The binder covered a mostly helical surface of a DUF6455 domain-containing protein from Roseivivax. Charged side chains lined one side of this surface, while methionines and a loop phenylalanine offered nonpolar contact. Every structure and change in binding described here was computed, and none was measured.

Target sequence: MLGSATLEKHRRMVTMMAEALGFDLEVLRQRGRLPSNEVEAAVLTCTQCERADSCAAWLMDFSAPQEATPGYCRNRTRFAALKAQA

Starting binder: NYLSDKELKEKVREVLKEGLRKGKDDPKVKRKYAKKILKIMIENGVIELDYDKKSPSVNKSRWKVVLKVLKDAGEEIALDYVRAIKKAVKEALN

The binder's fourth helix lay across the site, with Glu75, Glu76, Asp80 and Arg83 forming salt bridges to the target's Lys9, Arg12 and Glu19. Binder residues Leu67, Lys71, Leu79 and Val82 met the target's Met60, while Ile47, Val58, Trp63, Ile85, Lys86 and Val89 surrounded its Phe62. Each mutant was compared with the parent sequence, the best design up to that point.

## K17E

K17E was predicted to be neutral and was not kept. Position 17, in the binder's first helix, made no lasting contact with the target as lysine or glutamate, which probably explains why reversing its charge mattered little.

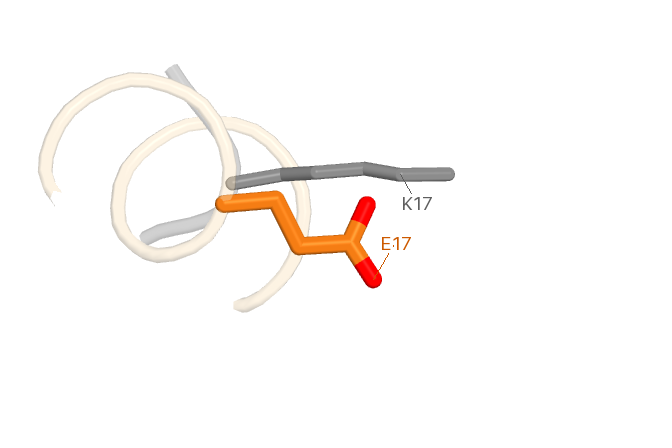
K17E has no target residue near enough to draw; close-ups show old side chains in gray, new ones in orange and target residues in blue. In every panel, a dashed line is a polar contact in that particular model; the text counts only contacts that most of the models share.

## K60Q+K86Y

With K60Q+K86Y, computed binding went down sharply. In the binder's third helix, Gln60 gained a hydrogen bond to the backbone of the target's Asp61, which Lys60 had only grazed. Tyr86 still lay against the target's Phe62 but lost the lysine's hydrogen bonds to the Leu59 and Asp61 backbone. That loss was a plausible cause, although the two mutations were not separated.

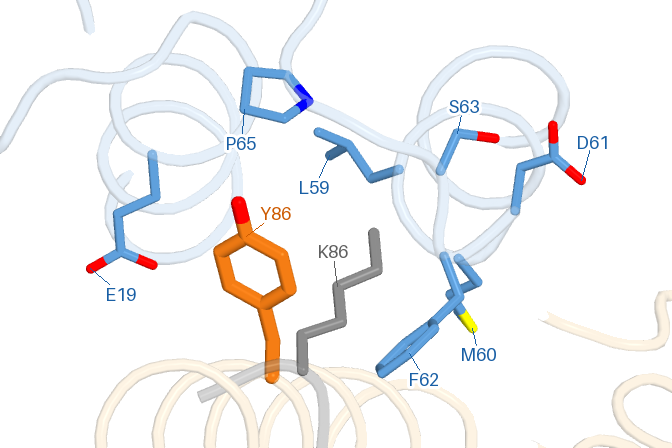
K86Y beside target residues Leu59, Met60, Asp61 and Phe62.

## D80A

D80A was predicted to bind more tightly and became the parent sequence. Alanine kept contact with the target's Arg12 but gave up the salt bridge, and the binder's Lys30 now sat near that arginine, like charge to like. These contacts did not explain the gain, though they suggested the bridge was dispensable.

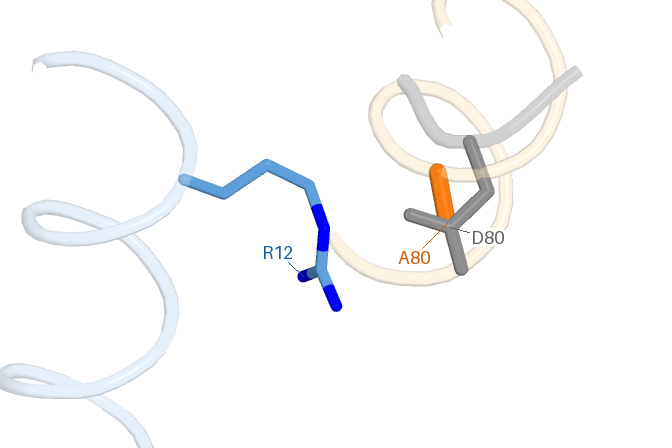
D80A beside the target's Arg12.

## K71E+L79I

The K71E+L79I mutant was far less likely to bind, by the model. Glu71 lost the lysine's contact with the target's Met60. Ile79 kept Met60 and touched Arg12, but no longer reached Met16 or Ala56, and the bridge from binder Glu75 to target Lys9 disappeared. Isoleucine branches closer to the backbone than leucine and may have fitted this nonpolar patch poorly, but either mutation could have contributed.

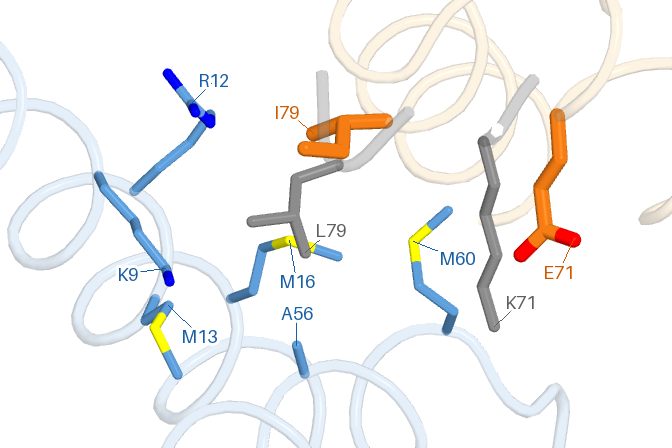
L79I and K71E with target residues Arg12, Met16, Ala56 and Met60.

## V58W+L67W+E75F

V58W+L67W+E75F ranked far lower than the parent sequence. All three aromatic rings found new contacts on the target: Trp58 added Asp61, Trp67 added Ala56, and Phe75 lay against Lys9, Met13 and Ala56. However, the salt bridge to Lys9 was gone, and the binder's Leu79 came off the target's Met60. The added bulk may have disturbed an already close fit.

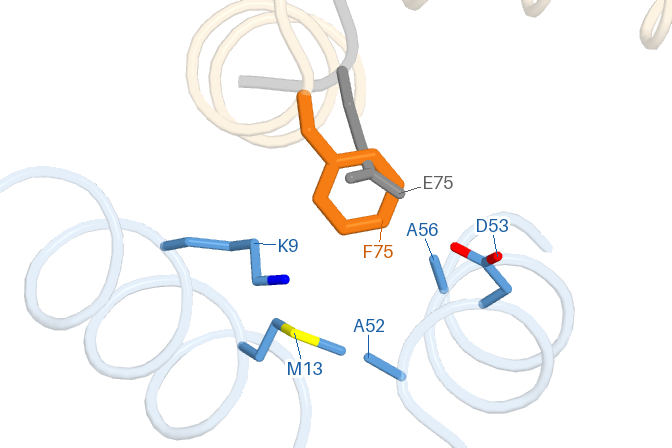
E75F among target residues Lys9, Met13, Asp53 and Ala56.

## I47F+E76Q+A80Y

I47F+E76Q+A80Y was predicted to be deleterious. Phe47, on the binder's first strand, met the target's Phe62 as isoleucine had, and Tyr80 stayed against Arg12. Gln76 replaced a salt bridge to Arg12 with a hydrogen bond, and the binder's Glu75 lost its bridge to Lys9. Weaker charge pairing with these two basic target residues may have contributed.

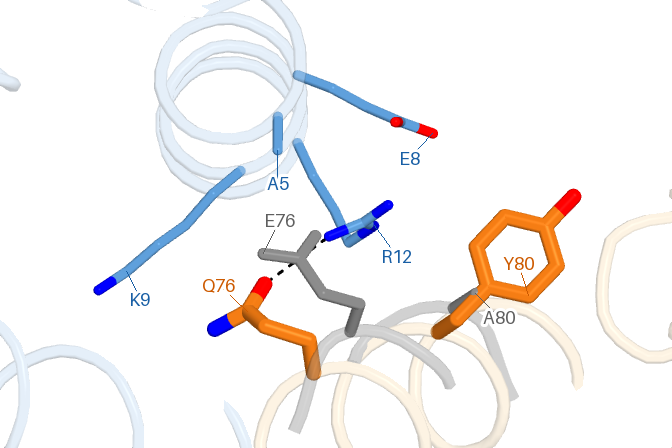
E76Q and A80Y near the target's Glu8, Lys9 and Arg12.

## V58A+E75D+K86T

V58A+E75D+K86T was predicted to bind much more weakly. Each mutation shortened a side chain. Ala58 and Thr86 scarcely reached the target's Phe62, and the binder's Val89 lost that contact too. The backbone hydrogen bonds from position 86 vanished, and Asp75, though still acidic, no longer paired with the target's Lys9. With both ends of the interface loosened, no single mutation could be blamed.

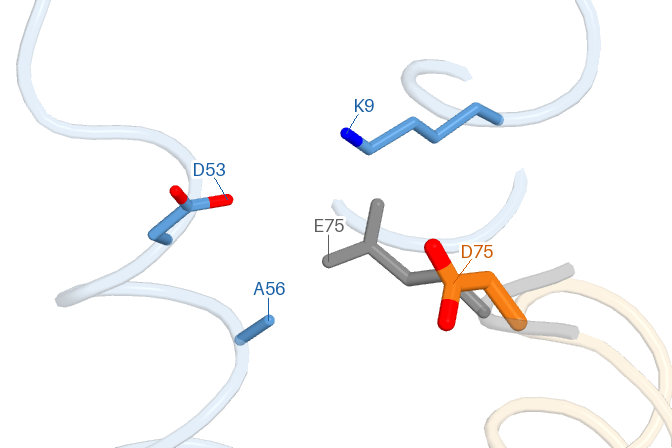
E75D with the target's Lys9, Asp53 and Ala56.

## V58I

V58I left computed binding essentially unchanged and was not carried forward. Isoleucine rested on the target's Phe62 just as valine had, so this position on the binder's second strand seemed to tolerate an extra carbon without profiting from it.

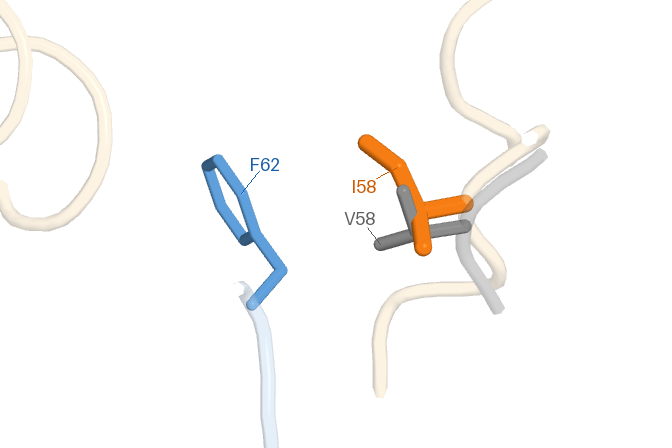
V58I beside the target's Phe62.

## R21K

The R21K mutant ranked level with the parent sequence, which stayed in place. This swap in the binder's first helix preserved the positive charge, and neither side chain engaged the target.

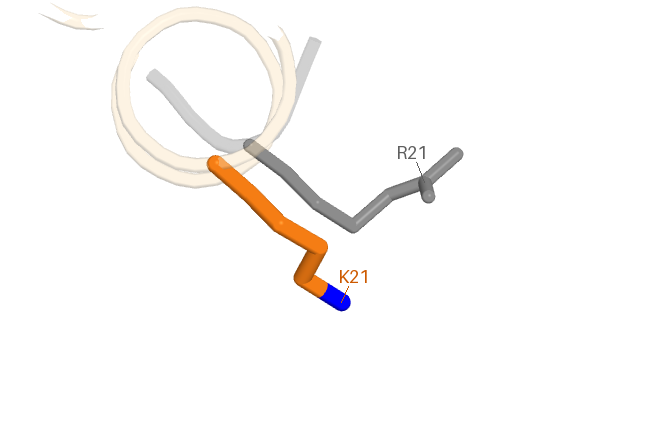
R21K, with no target residue close enough to show.

## L67F+K71L+E76P

Computed binding fell steeply with L67F+K71L+E76P. Phe67 stayed on the target's Met60, but Leu71 did not hold the contact that lysine had made there. Pro76 lost both the Lys9 contact and the Arg12 salt bridge, and the binder's Ala80 also parted from Arg12. Proline lacks a backbone amide hydrogen and may have distorted the fourth helix, though its effect was not isolated.

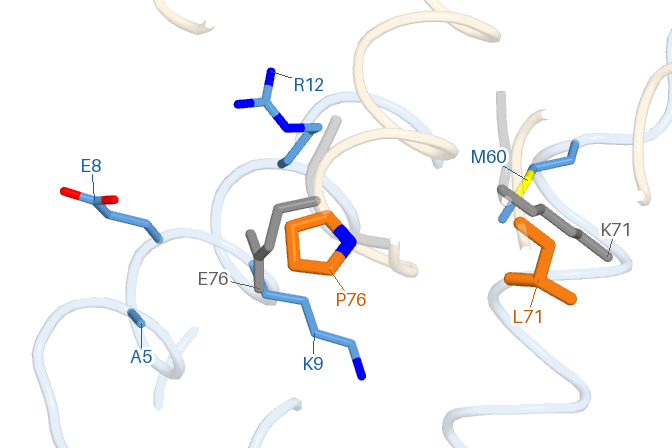
E76P and K71L with target residues Lys9, Arg12 and Met60.

## K71A

On its own, K71A was predicted to bind more weakly. The only contact lost was with the target's Met60. Lysine's long hydrocarbon stem can cover a methionine while leaving its charge in water. Alanine, glutamate and leucine all failed to keep this contact, suggesting that reach mattered at this position in the binder's third helix.

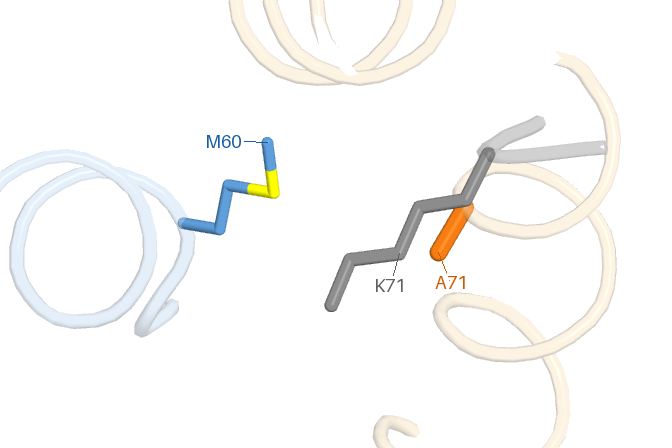
K71A beside the target's Met60.

## E76I+A80E

E76I+A80E was predicted to be beneficial, and both mutations entered the parent sequence. Ile76 gave up a salt bridge but lay against the target's Glu8, Lys9 and Arg12, whose hydrocarbon stems can accommodate a nonpolar neighbor. One helical turn along, Glu80 took over the bridge to Arg12, although it came near the like-charged Glu8. The binder's Glu75 also gained packing against Lys9. The pair may have worked by adding nonpolar contact while preserving charge pairing.

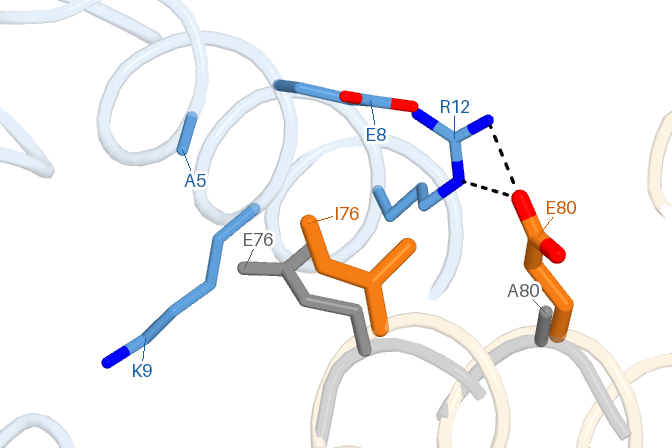
E76I and A80E facing the target's Glu8, Lys9 and Arg12.

## K86E

K86E made the binder far less likely to bind, by the model. Glutamate still touched the target's Phe62 but could not donate hydrogen bonds to the Leu59 and Asp61 backbone. The binder's Trp63 also lost its bond to the Met60 backbone, and the pose shifted, bringing binder Asp25 into a salt bridge with target Arg12. Tyrosine and threonine had lost the same two bonds from position 86, so this single mutation supported the idea that the lysine's amino group anchored the interface.

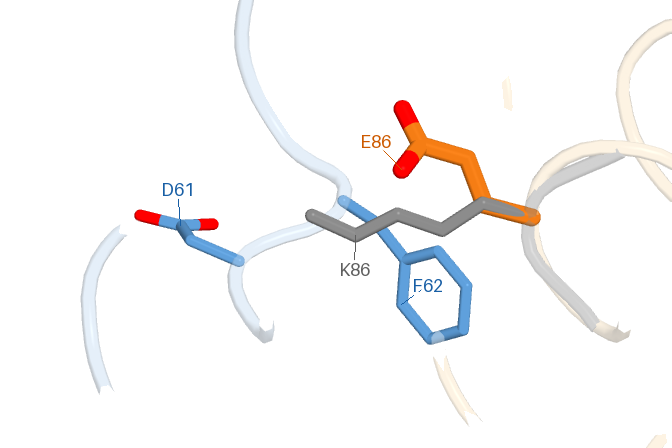
K86E near the target's Asp61 and Phe62, with the old binder laid onto the new pose.

## V82W

V82W was predicted to be strongly deleterious. Valine, in the binder's fourth helix, had touched only the target's Met60, whereas tryptophan also reached Met16, Leu59 and Asp61. Yet the binder's Trp63 and Lys86 both lost their hydrogen bonds to the target backbone. The large ring probably wedged these partners apart, costing more than its extra contact repaid.

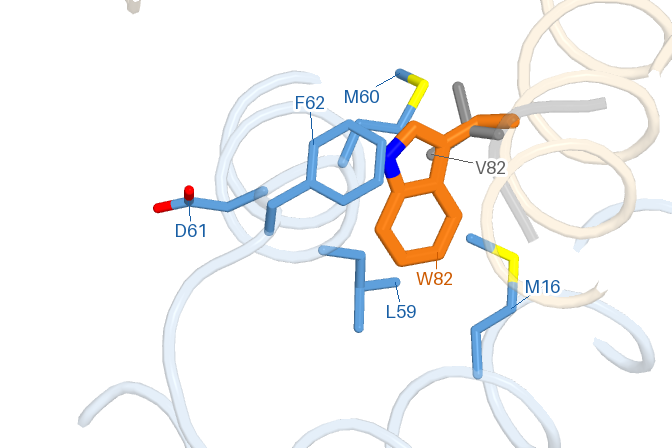
V82W among target residues Met16, Leu59, Met60, Asp61 and Phe62.

## K24R

K24R made no appreciable difference to computed binding and was set aside. In this binder loop, neither lysine nor arginine formed a persistent contact with the target.

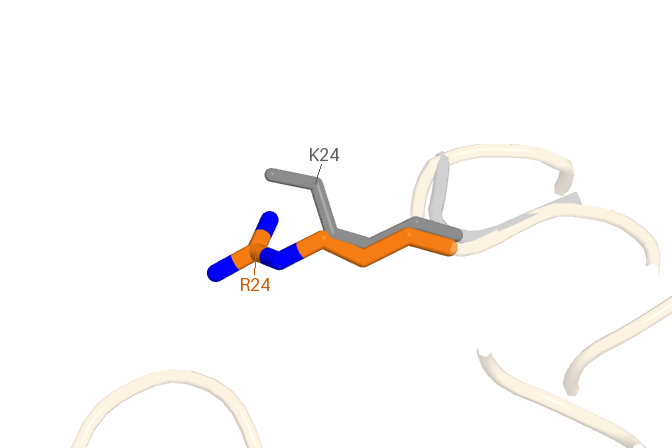
K24R, with no target residue within drawing distance.

## K24R+K32E+E80D

Computed binding went up with K24R+K32E+E80D, and all three mutations were kept. Neither Arg24 nor Glu32, in the binder's second helix, made a lasting target contact. The shorter Asp80 held the salt bridge to the target's Arg12 without the close approach to Glu8, and the binder's Leu79 gained contact with Arg12. Reduced repulsion may have helped, but K32E also changed the overall charge. Since alanine had earlier outranked aspartate at position 80, any preference there seemed to depend on its neighbors.

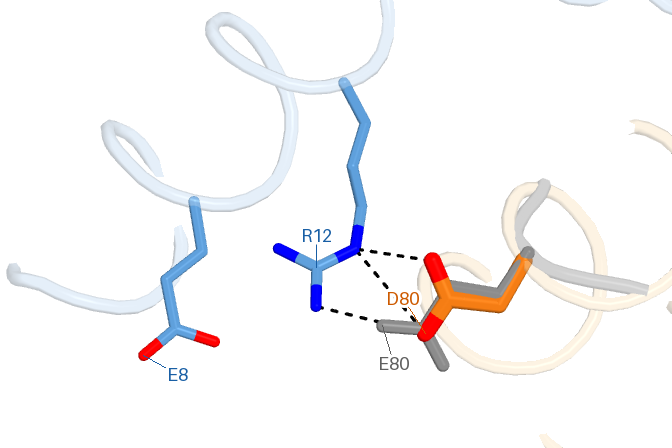
E80D beside the target's Glu8 and Arg12.

## The best design and its target

That mutant was the best overall and was predicted to bind far more tightly than the starting binder, with a confidently modelled interface. It differed by only K24R+K32E+E76I, as position 80 had returned to aspartate.

Final binder: NYLSDKELKEKVREVLKEGLRKGRDDPKVKREYAKKILKIMIENGVIELDYDKKSPSVNKSRWKVVLKVLKDAGEIIALDYVRAIKKAVKEALN

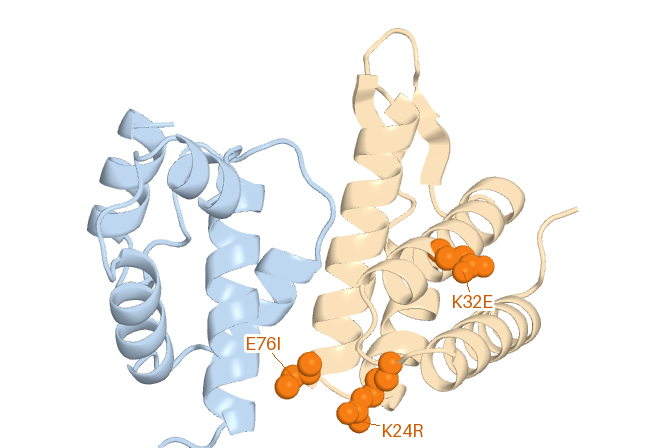
The final complex, with the target in pale blue, the binder in pale orange and side chains that differ from the start as orange spheres.

The predictions favored a binder that hydrogen-bonded to the target's backbone from Leu59 to Asp61, using Lys86 and Trp63. Around the target's Phe62, they favored keeping the nonpolar set of Ile47, Ile85, Val89 and valine or isoleucine at 58. Over its Met60, they favored a small Val82 alongside Leu67 and Leu79. The long Lys71 was also preferred to alanine, although its Met60 contact did not persist in the final model.

On the target's charged helix, the best-ranked arrangement placed Ile76 against the stems of Lys9 and Arg12, with Asp80 pairing with Arg12. The binder's Glu75 bridged to Lys9 and its Arg83 to Glu19, though neither was tested alone. The predictions argued most clearly against replacing Lys86 or putting a bulky ring at 82. Mutants that combined several large aromatics, shortened several interface side chains or placed proline at 76 also ranked far lower, while single mutations away from the interface changed little.